# Substitutions in a minibinder against a bacterial nucleotidyltransferase family protein

The target was a bacterial nucleotidyltransferase family protein.

Target sequence: MDAMILAAGLGTRLRPITQSLPKALVEVGGVPMLKLVAQRLIAAGATRLIVNVHHHPQQIIDYIASNAGFGVETHVSDESGELLDTGGALLQARPLFTRDAPFILHNVDVVTDIDLGAMYRAHVASNALATLAVMRREASRYLMFDDDGTLCGFGNAATGLHREARTPVGQAEHLGFSGVHILDPQVFDLMMETGAFSIITMYMRLAANHRIAAYRVDESRWIDIGKPEQLEQARNEHRITPP

Starting binder sequence: MELTGRELRERIRRALREGRRVRVTVYEDGRVVYVAFYGPSPSPVSLKSVPRDLDKPYDVEIEVE

Predicted structure:
Amino acid sequence: MDAMILAAGLGTRLRPITQSLPKALVEVGGVPMLKLVAQRLIAAGATRLIVNVHHHPQQIIDYIASNAGFGVETHVSDESGELLDTGGALLQARPLFTRDAPFILHNVDVVTDIDLGAMYRAHVASNALATLAVMRREASRYLMFDDDGTLCGFGNAATGLHREARTPVGQAEHLGFSGVHILDPQVFDLMMETGAFSIITMYMRLAANHRIAAYRVDESRWIDIGKPEQLEQARNEHRITPP
Amino acid sequence: MELTGRELRERIRRALREGRRVRVTVYEDGRVVYVAFYGPSPSPVSLKSVPRDLDKPYDVEIEVE
């Protein structure tokens, strides 16, 4: 399948490291995050990688070249002209996808042992438009899933505001998002947003008439290395889940 | 240089048949928008996402290694 690695972040919370080094090239266990994520996606069956870049784009391009595209066909979407957010990144990269199968979208700054193969098979079996890996987690921003595991809302605990995307079946559970998605390629025909936008904005619009499913990963390891204390935790644990 | 999507695919296929690596840089309005890396690879190379319009001219740089 195709897989896209979201690597365009500024990495401001990891300064000063990220002033001269993009977040994608920050190392855990002596290996850059981009390579760790790429290797996990390839082990799950990815045969084409798409990587978006914005901050220090040439360093990421050179790293991919020096690794021979990680042994697969690798494409870079260059966003150095404008920061597009997650939805804008997907839209910009649309020409780079084969669109032959569901694809994986993965943040570069996540250390995880989520079984991407099992998640992919669950997505295919469900016929959902998208499947989001979600967990019980303290987070300022949260997704809302109903008793059927269908996306029904989004909220921000810091502001106390939330939005309903559809009427929930039963109760709505507040869940943290992992930064790991599986999308049906039909999504490219359903995109209406332009410019810079969060993919959550698109999910909220599409959830009115399409199933966006929860995939529960409450028991999986999940570390956001975009936070200095969690980067140190990931490095101290000495192991990244093998491919 | 300006190549149509068809001409670009032919150059990539030729280089891959010769066992060589290819970097393609695609420009729009003088800015890099895409960089693609091809071969050598144990998997068949898909050209479906090389600028998809076979008849449109694209502003590209090709590096063959």

Every structure and every effect on binding described here was predicted by computation, not measured.

## Round 1: Thr25Ile

Thr25Ile was predicted to bind far worse than the starting design, which remained the parent. Thr25, in the binder's second strand, had no consistent contact with the target, yet the variant could not be placed reliably. Isoleucine replaces a hydroxyl with hydrocarbon bulk and may have disturbed the binder's own sheet, but the contacts did not explain the loss.

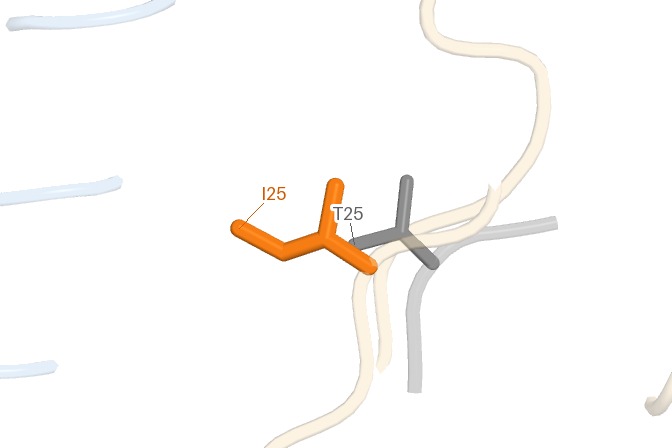
Thr25Ile, with the old side chain gray and the new one orange; target residues, blue in other close-ups, are too distant to appear. Only one of the repeated predictions is pictured each time, with dashes for its possible hydrogen bonds; the text counts only contacts that most of the models share.

## Round 2: Tyr38Gln + Arg52Lys

With Tyr38Gln + Arg52Lys, predicted binding was much weaker, and the pair was dropped. Tyr38, in the binder's third strand, had rested against target Glu73 and His75, while binder loop residue Arg52 hydrogen-bonded to the backbone of target Phe97. The variant had no dependable binding arrangement. Losing either the aromatic surface or arginine's reach could have been responsible.

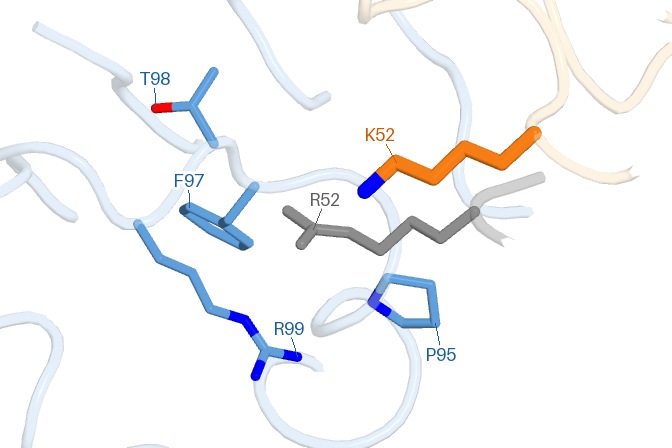
Arg52Lys beside target Pro95, Phe97, Thr98 and Arg99.

## Round 3: Val33Pro

Val33Pro scored far below the parent and was discarded. Binder Val33 had formed a backbone hydrogen bond with target Asp78, part of the pairing between the third strand and a target strand. Proline has no amide hydrogen and fits poorly within strands, which probably explains why the modelled complex became uncertain.

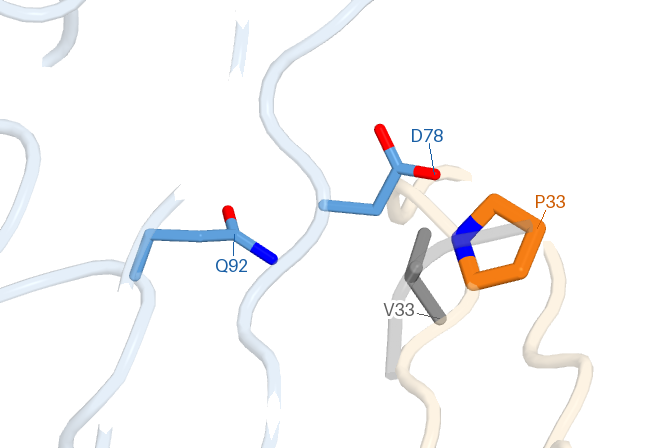
Val33Pro with target Asp78 and Gln92.

## Round 4: Phe37Lys

Phe37Lys was predicted to destabilize the complex greatly, so the parent stayed. In the third strand, Phe37 had paired its backbone with target Thr74 and laid its ring against Ile64 and Ala65 of a target helix. No convincing placement emerged with lysine, whose charge would likely be costly to bury on this nonpolar patch.

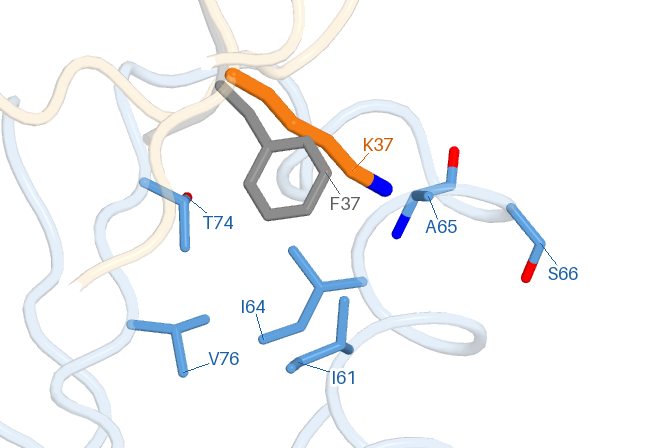
Phe37Lys laid onto the parent's pose, near target Ile61, Ile64, Ala65 and Thr74.

## Round 5: Arg23Phe + Arg31Tyr + Ser49Asn

Arg23Phe + Arg31Tyr + Ser49Asn was predicted to bind much more weakly and was not kept. Binder Arg23 had only grazed target Ala65, and binder Arg31 target Ser80 and Gly81. Ser49, in a binder loop, was more involved, hydrogen-bonding to target Arg48 and the Leu96 backbone and touching target Leu96 and Phe97. Asparagine may have been too large there, but with three changes and no reliable complex, the cause stayed open.

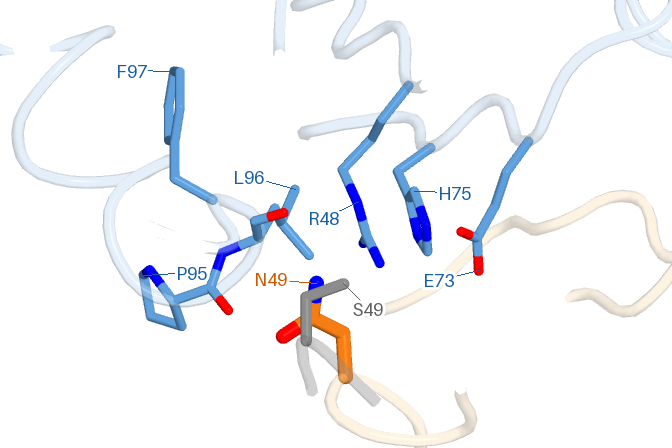
Ser49Asn among target Arg48, Glu73, His75, Leu96 and Phe97.

## Round 6: Ser46Gly

Ser46Gly was predicted to bind better and became the parent. This binder loop position hydrogen-bonded to target Arg48 and Glu73 through its backbone, so both bonds survived removal of the side chain. Nearby, binder Ser49 lost its bond to the target Leu96 backbone. The contacts did not account for the gain; glycine perhaps let the loop turn with less strain.

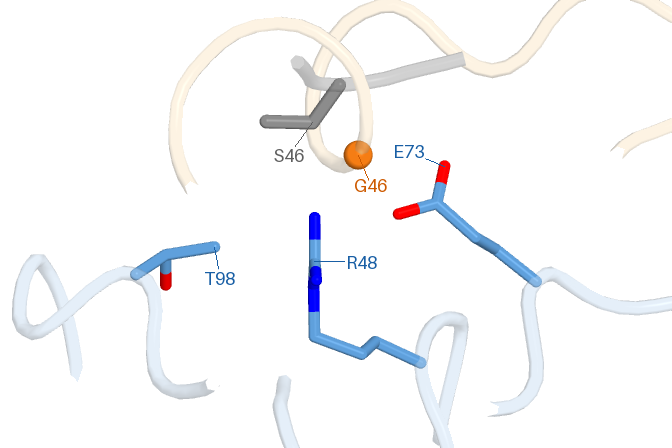
Ser46Gly with target Arg48, Glu73 and Thr98.

## Round 7: Ala36Arg + Ser49Asp

Ala36Arg + Ser49Asp scored far below the new parent and was set aside. Binder Ala36 had sat against target His75, and binder Ser49 had bonded to target Arg48 while touching target Thr98. Aspartate might seem a natural partner for that arginine, but the variant's position on the target was unresolved. Crowding at position 36 or a buried charge at 49 could each explain this.

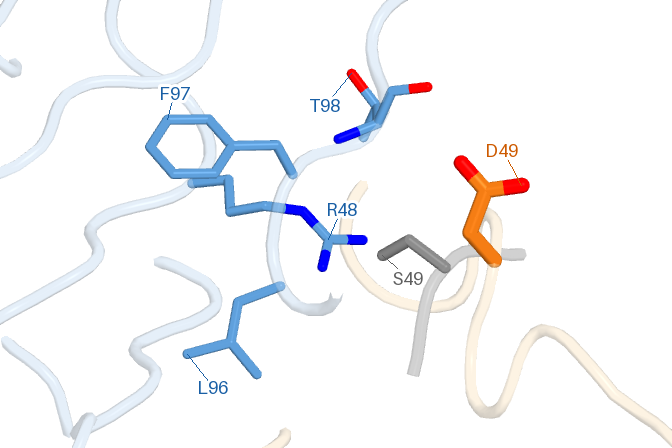
Ser49Asp near target Arg48, Leu96, Phe97 and Thr98.

## Round 8: Tyr34Phe + Val45Thr + Gly46Ala

Predicted binding was weaker with Tyr34Phe + Val45Thr + Gly46Ala, and the parent was retained. Without its hydroxyl, third-strand residue 34 still touched target Leu96 but lost its contact with target Ser77 and its hydrogen bond to the target Gln92 backbone. Binder Val45 had leaned on target Thr98, whereas threonine merely brushed target Arg48. Binder Ala46 kept the backbone bond to target Arg48 but not to Glu73. Each position gave something up, so none could be singled out.

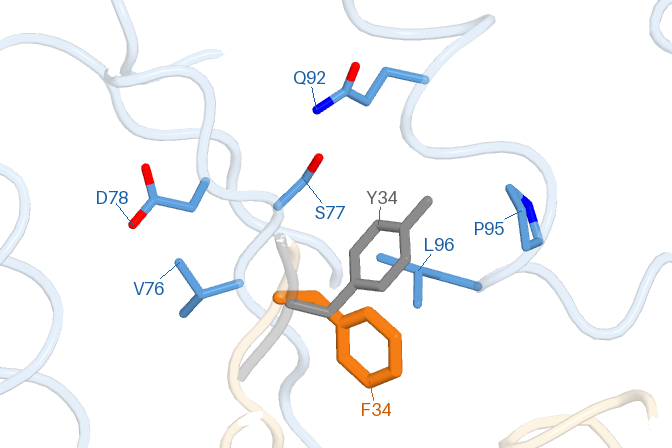
Tyr34Phe beside target Ser77, Gln92, Pro95 and Leu96.

## Round 9: Tyr34His + Gly39Pro + Leu54Pro

Tyr34His + Gly39Pro + Leu54Pro was predicted to bind more tightly, and all three were carried forward. Binder His34 kept contact with target Leu96 and traded target Ser77 and Gln92 for packing and a hydrogen bond with target His75. In the binder's loops, Pro39 reached target Gly71 and Val72, where glycine had made no lasting contact, while position 54 stayed unengaged.

Elsewhere, binder Phe37 gained packing against target Thr74, and binder Pro51 against target His75 and Leu96; binder Val50 and Arg52 let go of target Leu96 and Phe97, respectively. The new polar pairing and a stiffer loop were both plausible contributors.

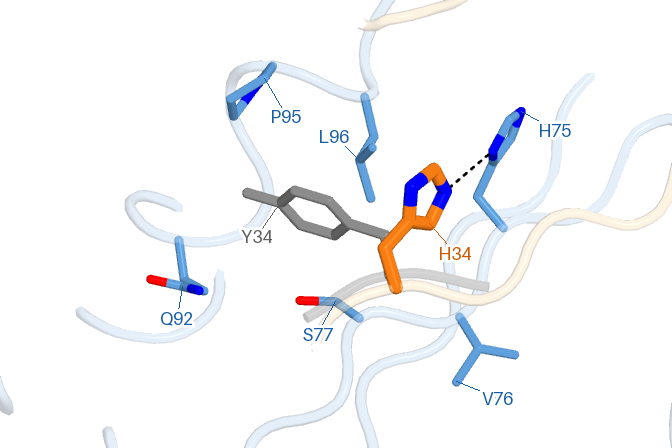
Tyr34His with target His75, Ser77, Gln92 and Leu96.

## Round 10: Tyr38Pro + Gly46Lys

Tyr38Pro + Gly46Lys was predicted to bind far worse and was rejected. Binder position 38 lost its hold on target Glu73 and His75, and position 46 its faint touch on target Glu73. Binder Pro39 also left target Gly71, and a new salt bridge between binder Arg23 and target Asp62 did not compensate. Proline may have distorted the strand as well as removing a ring, and lysine may have restricted the loop.

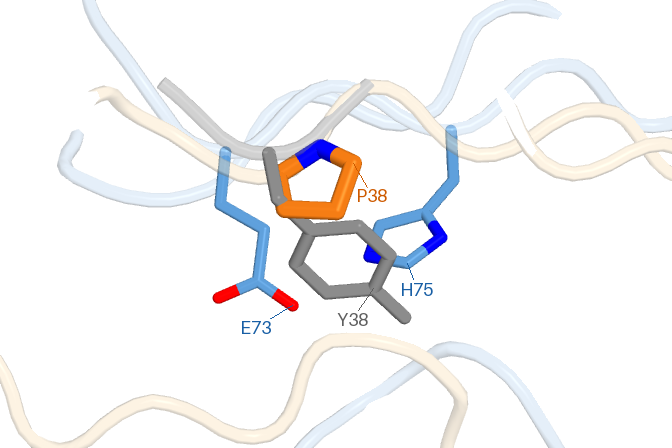
Tyr38Pro next to target Glu73 and His75.

## Round 11: Arg21Tyr + Phe37Leu

Arg21Tyr + Phe37Leu scored below the parent and was not adopted. Tyr21, in the binder's second strand, made fuller contact with target Ala68 than arginine had. Binder Leu37 retained the backbone bond and contacts with target Ile64 and Ala65, but no longer nestled against target Thr74. That loss may have outweighed any gain at position 21.

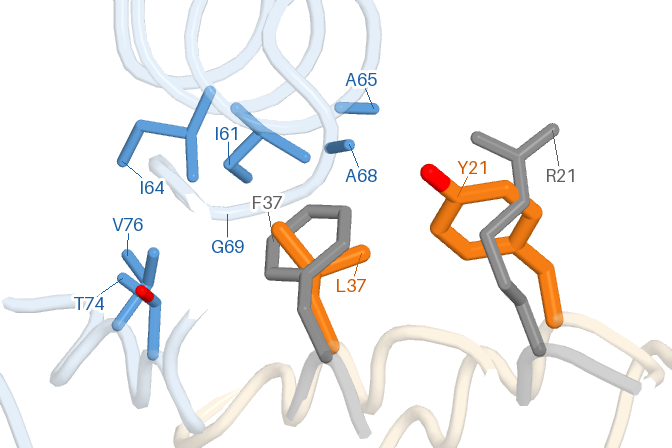
Phe37Leu and Arg21Tyr with target Ile64, Ala65, Ala68 and Thr74.

## Round 12: Val33Ala

Val33Ala made predicted binding much weaker, leaving the parent unchanged. Alanine can in principle form the same backbone bond to target Asp78, yet no trustworthy complex was obtained. Together with the proline result, this suggested that valine's branched, strand-favoring side chain helped hold the binder's backbone ready for pairing.

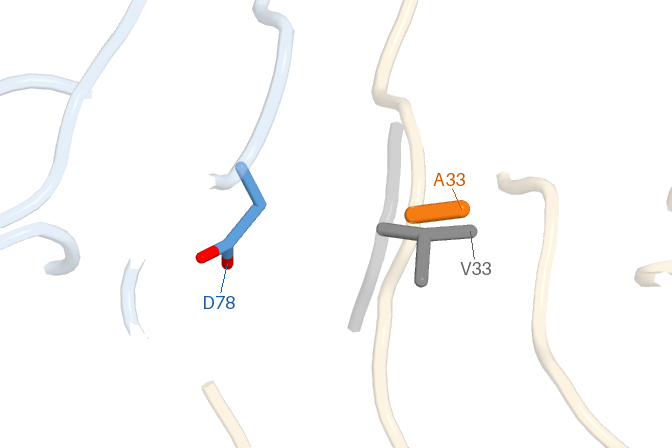
Val33Ala beside target Asp78.

## Round 13: Val26Phe + Ser41Gly

Val26Phe + Ser41Gly was predicted to stabilize the complex and gave the next parent. Neither binder position, 26 in the second strand or 41 in a loop, consistently touched the target before or after. Binder Arg21 settled against target Ala68, binder Pro51 shifted from target His75 and Leu96 to Pro95, and binder Pro39 lost target Gly71. The benefit was presumably indirect, through the binder's own shape, and could not be assigned to either substitution.

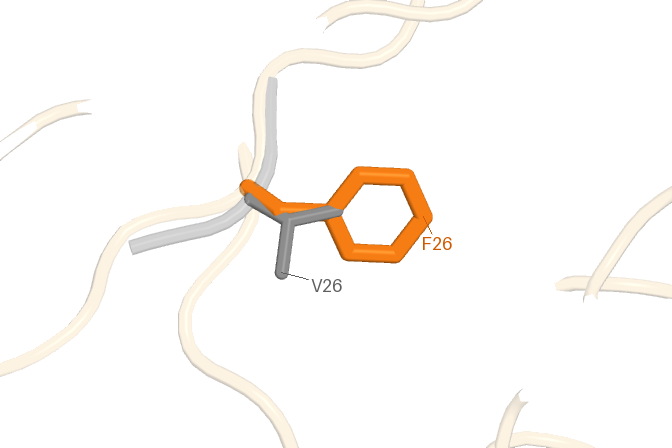
Val26Phe, with no target residue near enough to be drawn.

## Round 14: Phe37Met + Lys48Ala

Phe37Met + Lys48Ala scored far below the parent and was dropped. Binder Met37 kept the backbone bond and helix contacts and added target Ile61, but lost packing against target Gly69 and Thr74. Binder loop residue Lys48 had supplied a salt bridge to target Asp100, contact with target Thr98 and a backbone hydrogen bond to target Arg48; alanine kept none of them. Losing the ring, the charge pair or both could have caused the decline.

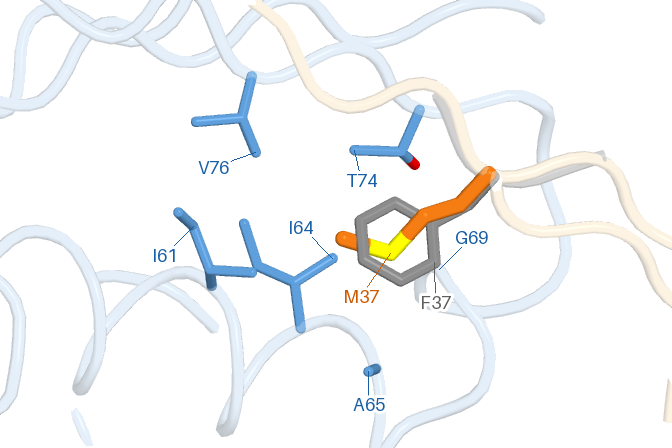
Phe37Met among target Ile61, Ile64, Ala65, Gly69 and Thr74.

## Round 15: His34Phe

His34Phe was predicted to bind more weakly, so histidine stayed. Phenylalanine touched target Ser77 and Leu96 but gave up the packing and hydrogen bond with target His75. The binder's loop also changed partners: Ser49 bonded to target Arg48 instead of Glu73, and Lys48 lost target Arg48 and Thr98. Consistent with round 8, position 34 appeared to prefer a ring able to hydrogen-bond.

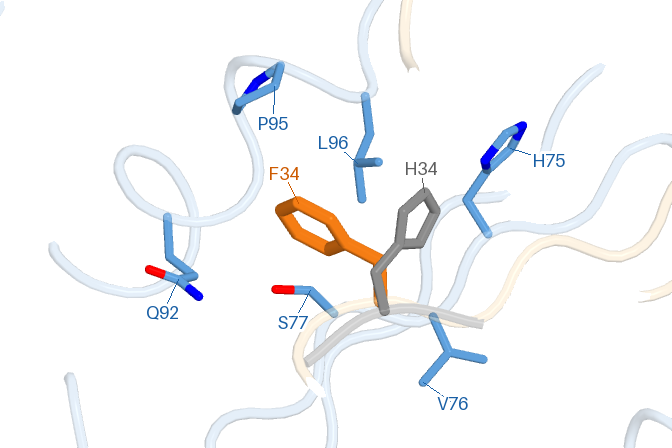
His34Phe with target His75, Ser77, Gln92 and Leu96.

## Round 16: Phe37Leu

Phe37Leu alone was predicted to bind far worse and was not kept. Leucine preserved the backbone bond and contacts with target Ile64 and Ala65, but lost packing against target Gly69 and Thr74. Hydrophobicity alone therefore seemed insufficient, with the broad ring spanning the site better. The smaller penalty in round 11 could not be credited to Arg21Tyr, because the parents also differed.

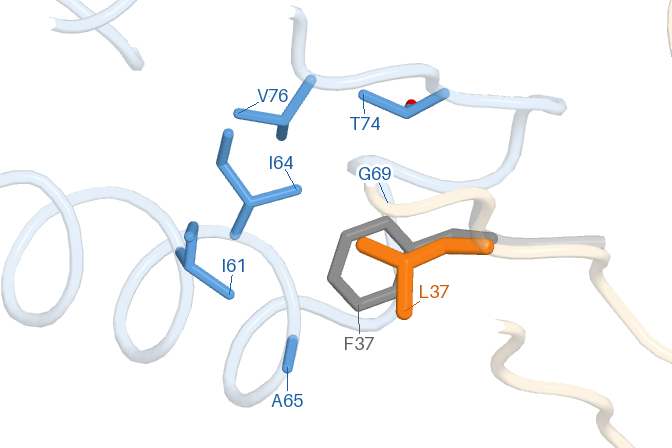
Phe37Leu near target Ile64, Ala65, Gly69 and Thr74.

## The resulting design

The best design came from round 13 and was predicted to bind far better than the start. It carried Val26Phe + Tyr34His + Gly39Pro + Ser41Gly + Ser46Gly + Leu54Pro.

Final binder sequence: MELTGRELRERIRRALREGRRVRVTFYEDGRVVHVAFYPPGPSPVGLKSVPRDPDKPYDVEIEVE

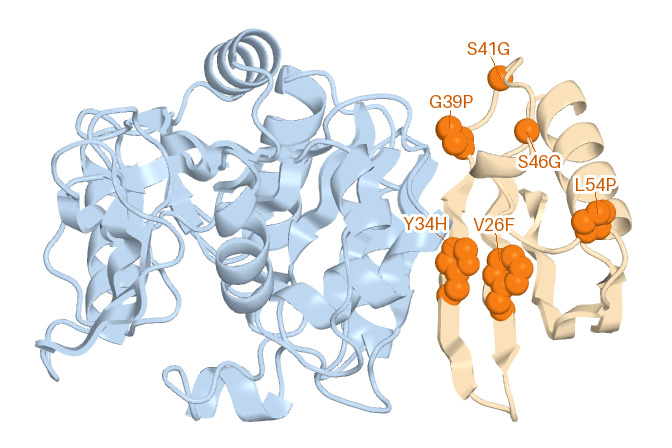
The whole final complex, with the target pale blue, the binder pale orange and side chains that differ from the start as orange spheres.

## What this target wants from a binder

The predictions favored a binder strand whose backbone at positions 33, 35 and 37 paired with target Asp78, Val76 and Thr74. Along it they preferred valine at 33, a hydrogen-bonding ring such as histidine at 34, and phenylalanine at 37, between the target's helix and strand. Binder Val35 covered target Ile61, and binder Tyr38 covered target Glu73 and His75, though neither was changed alone.

In the binder's loop, the predictions favored glycine over serine at 46. Pro39 against target Val72 and Glu73, Lys48 opposite target Asp100, and a small polar Ser49 also belonged to the favored interface, although their support came only from combined substitutions.

The predictions argued against proline within the pairing strand, alanine at 33, phenylalanine at 34, and charged or aliphatic side chains at 37. They also called for care outside the interface, where isoleucine at 25 was enough to weaken modelled binding greatly.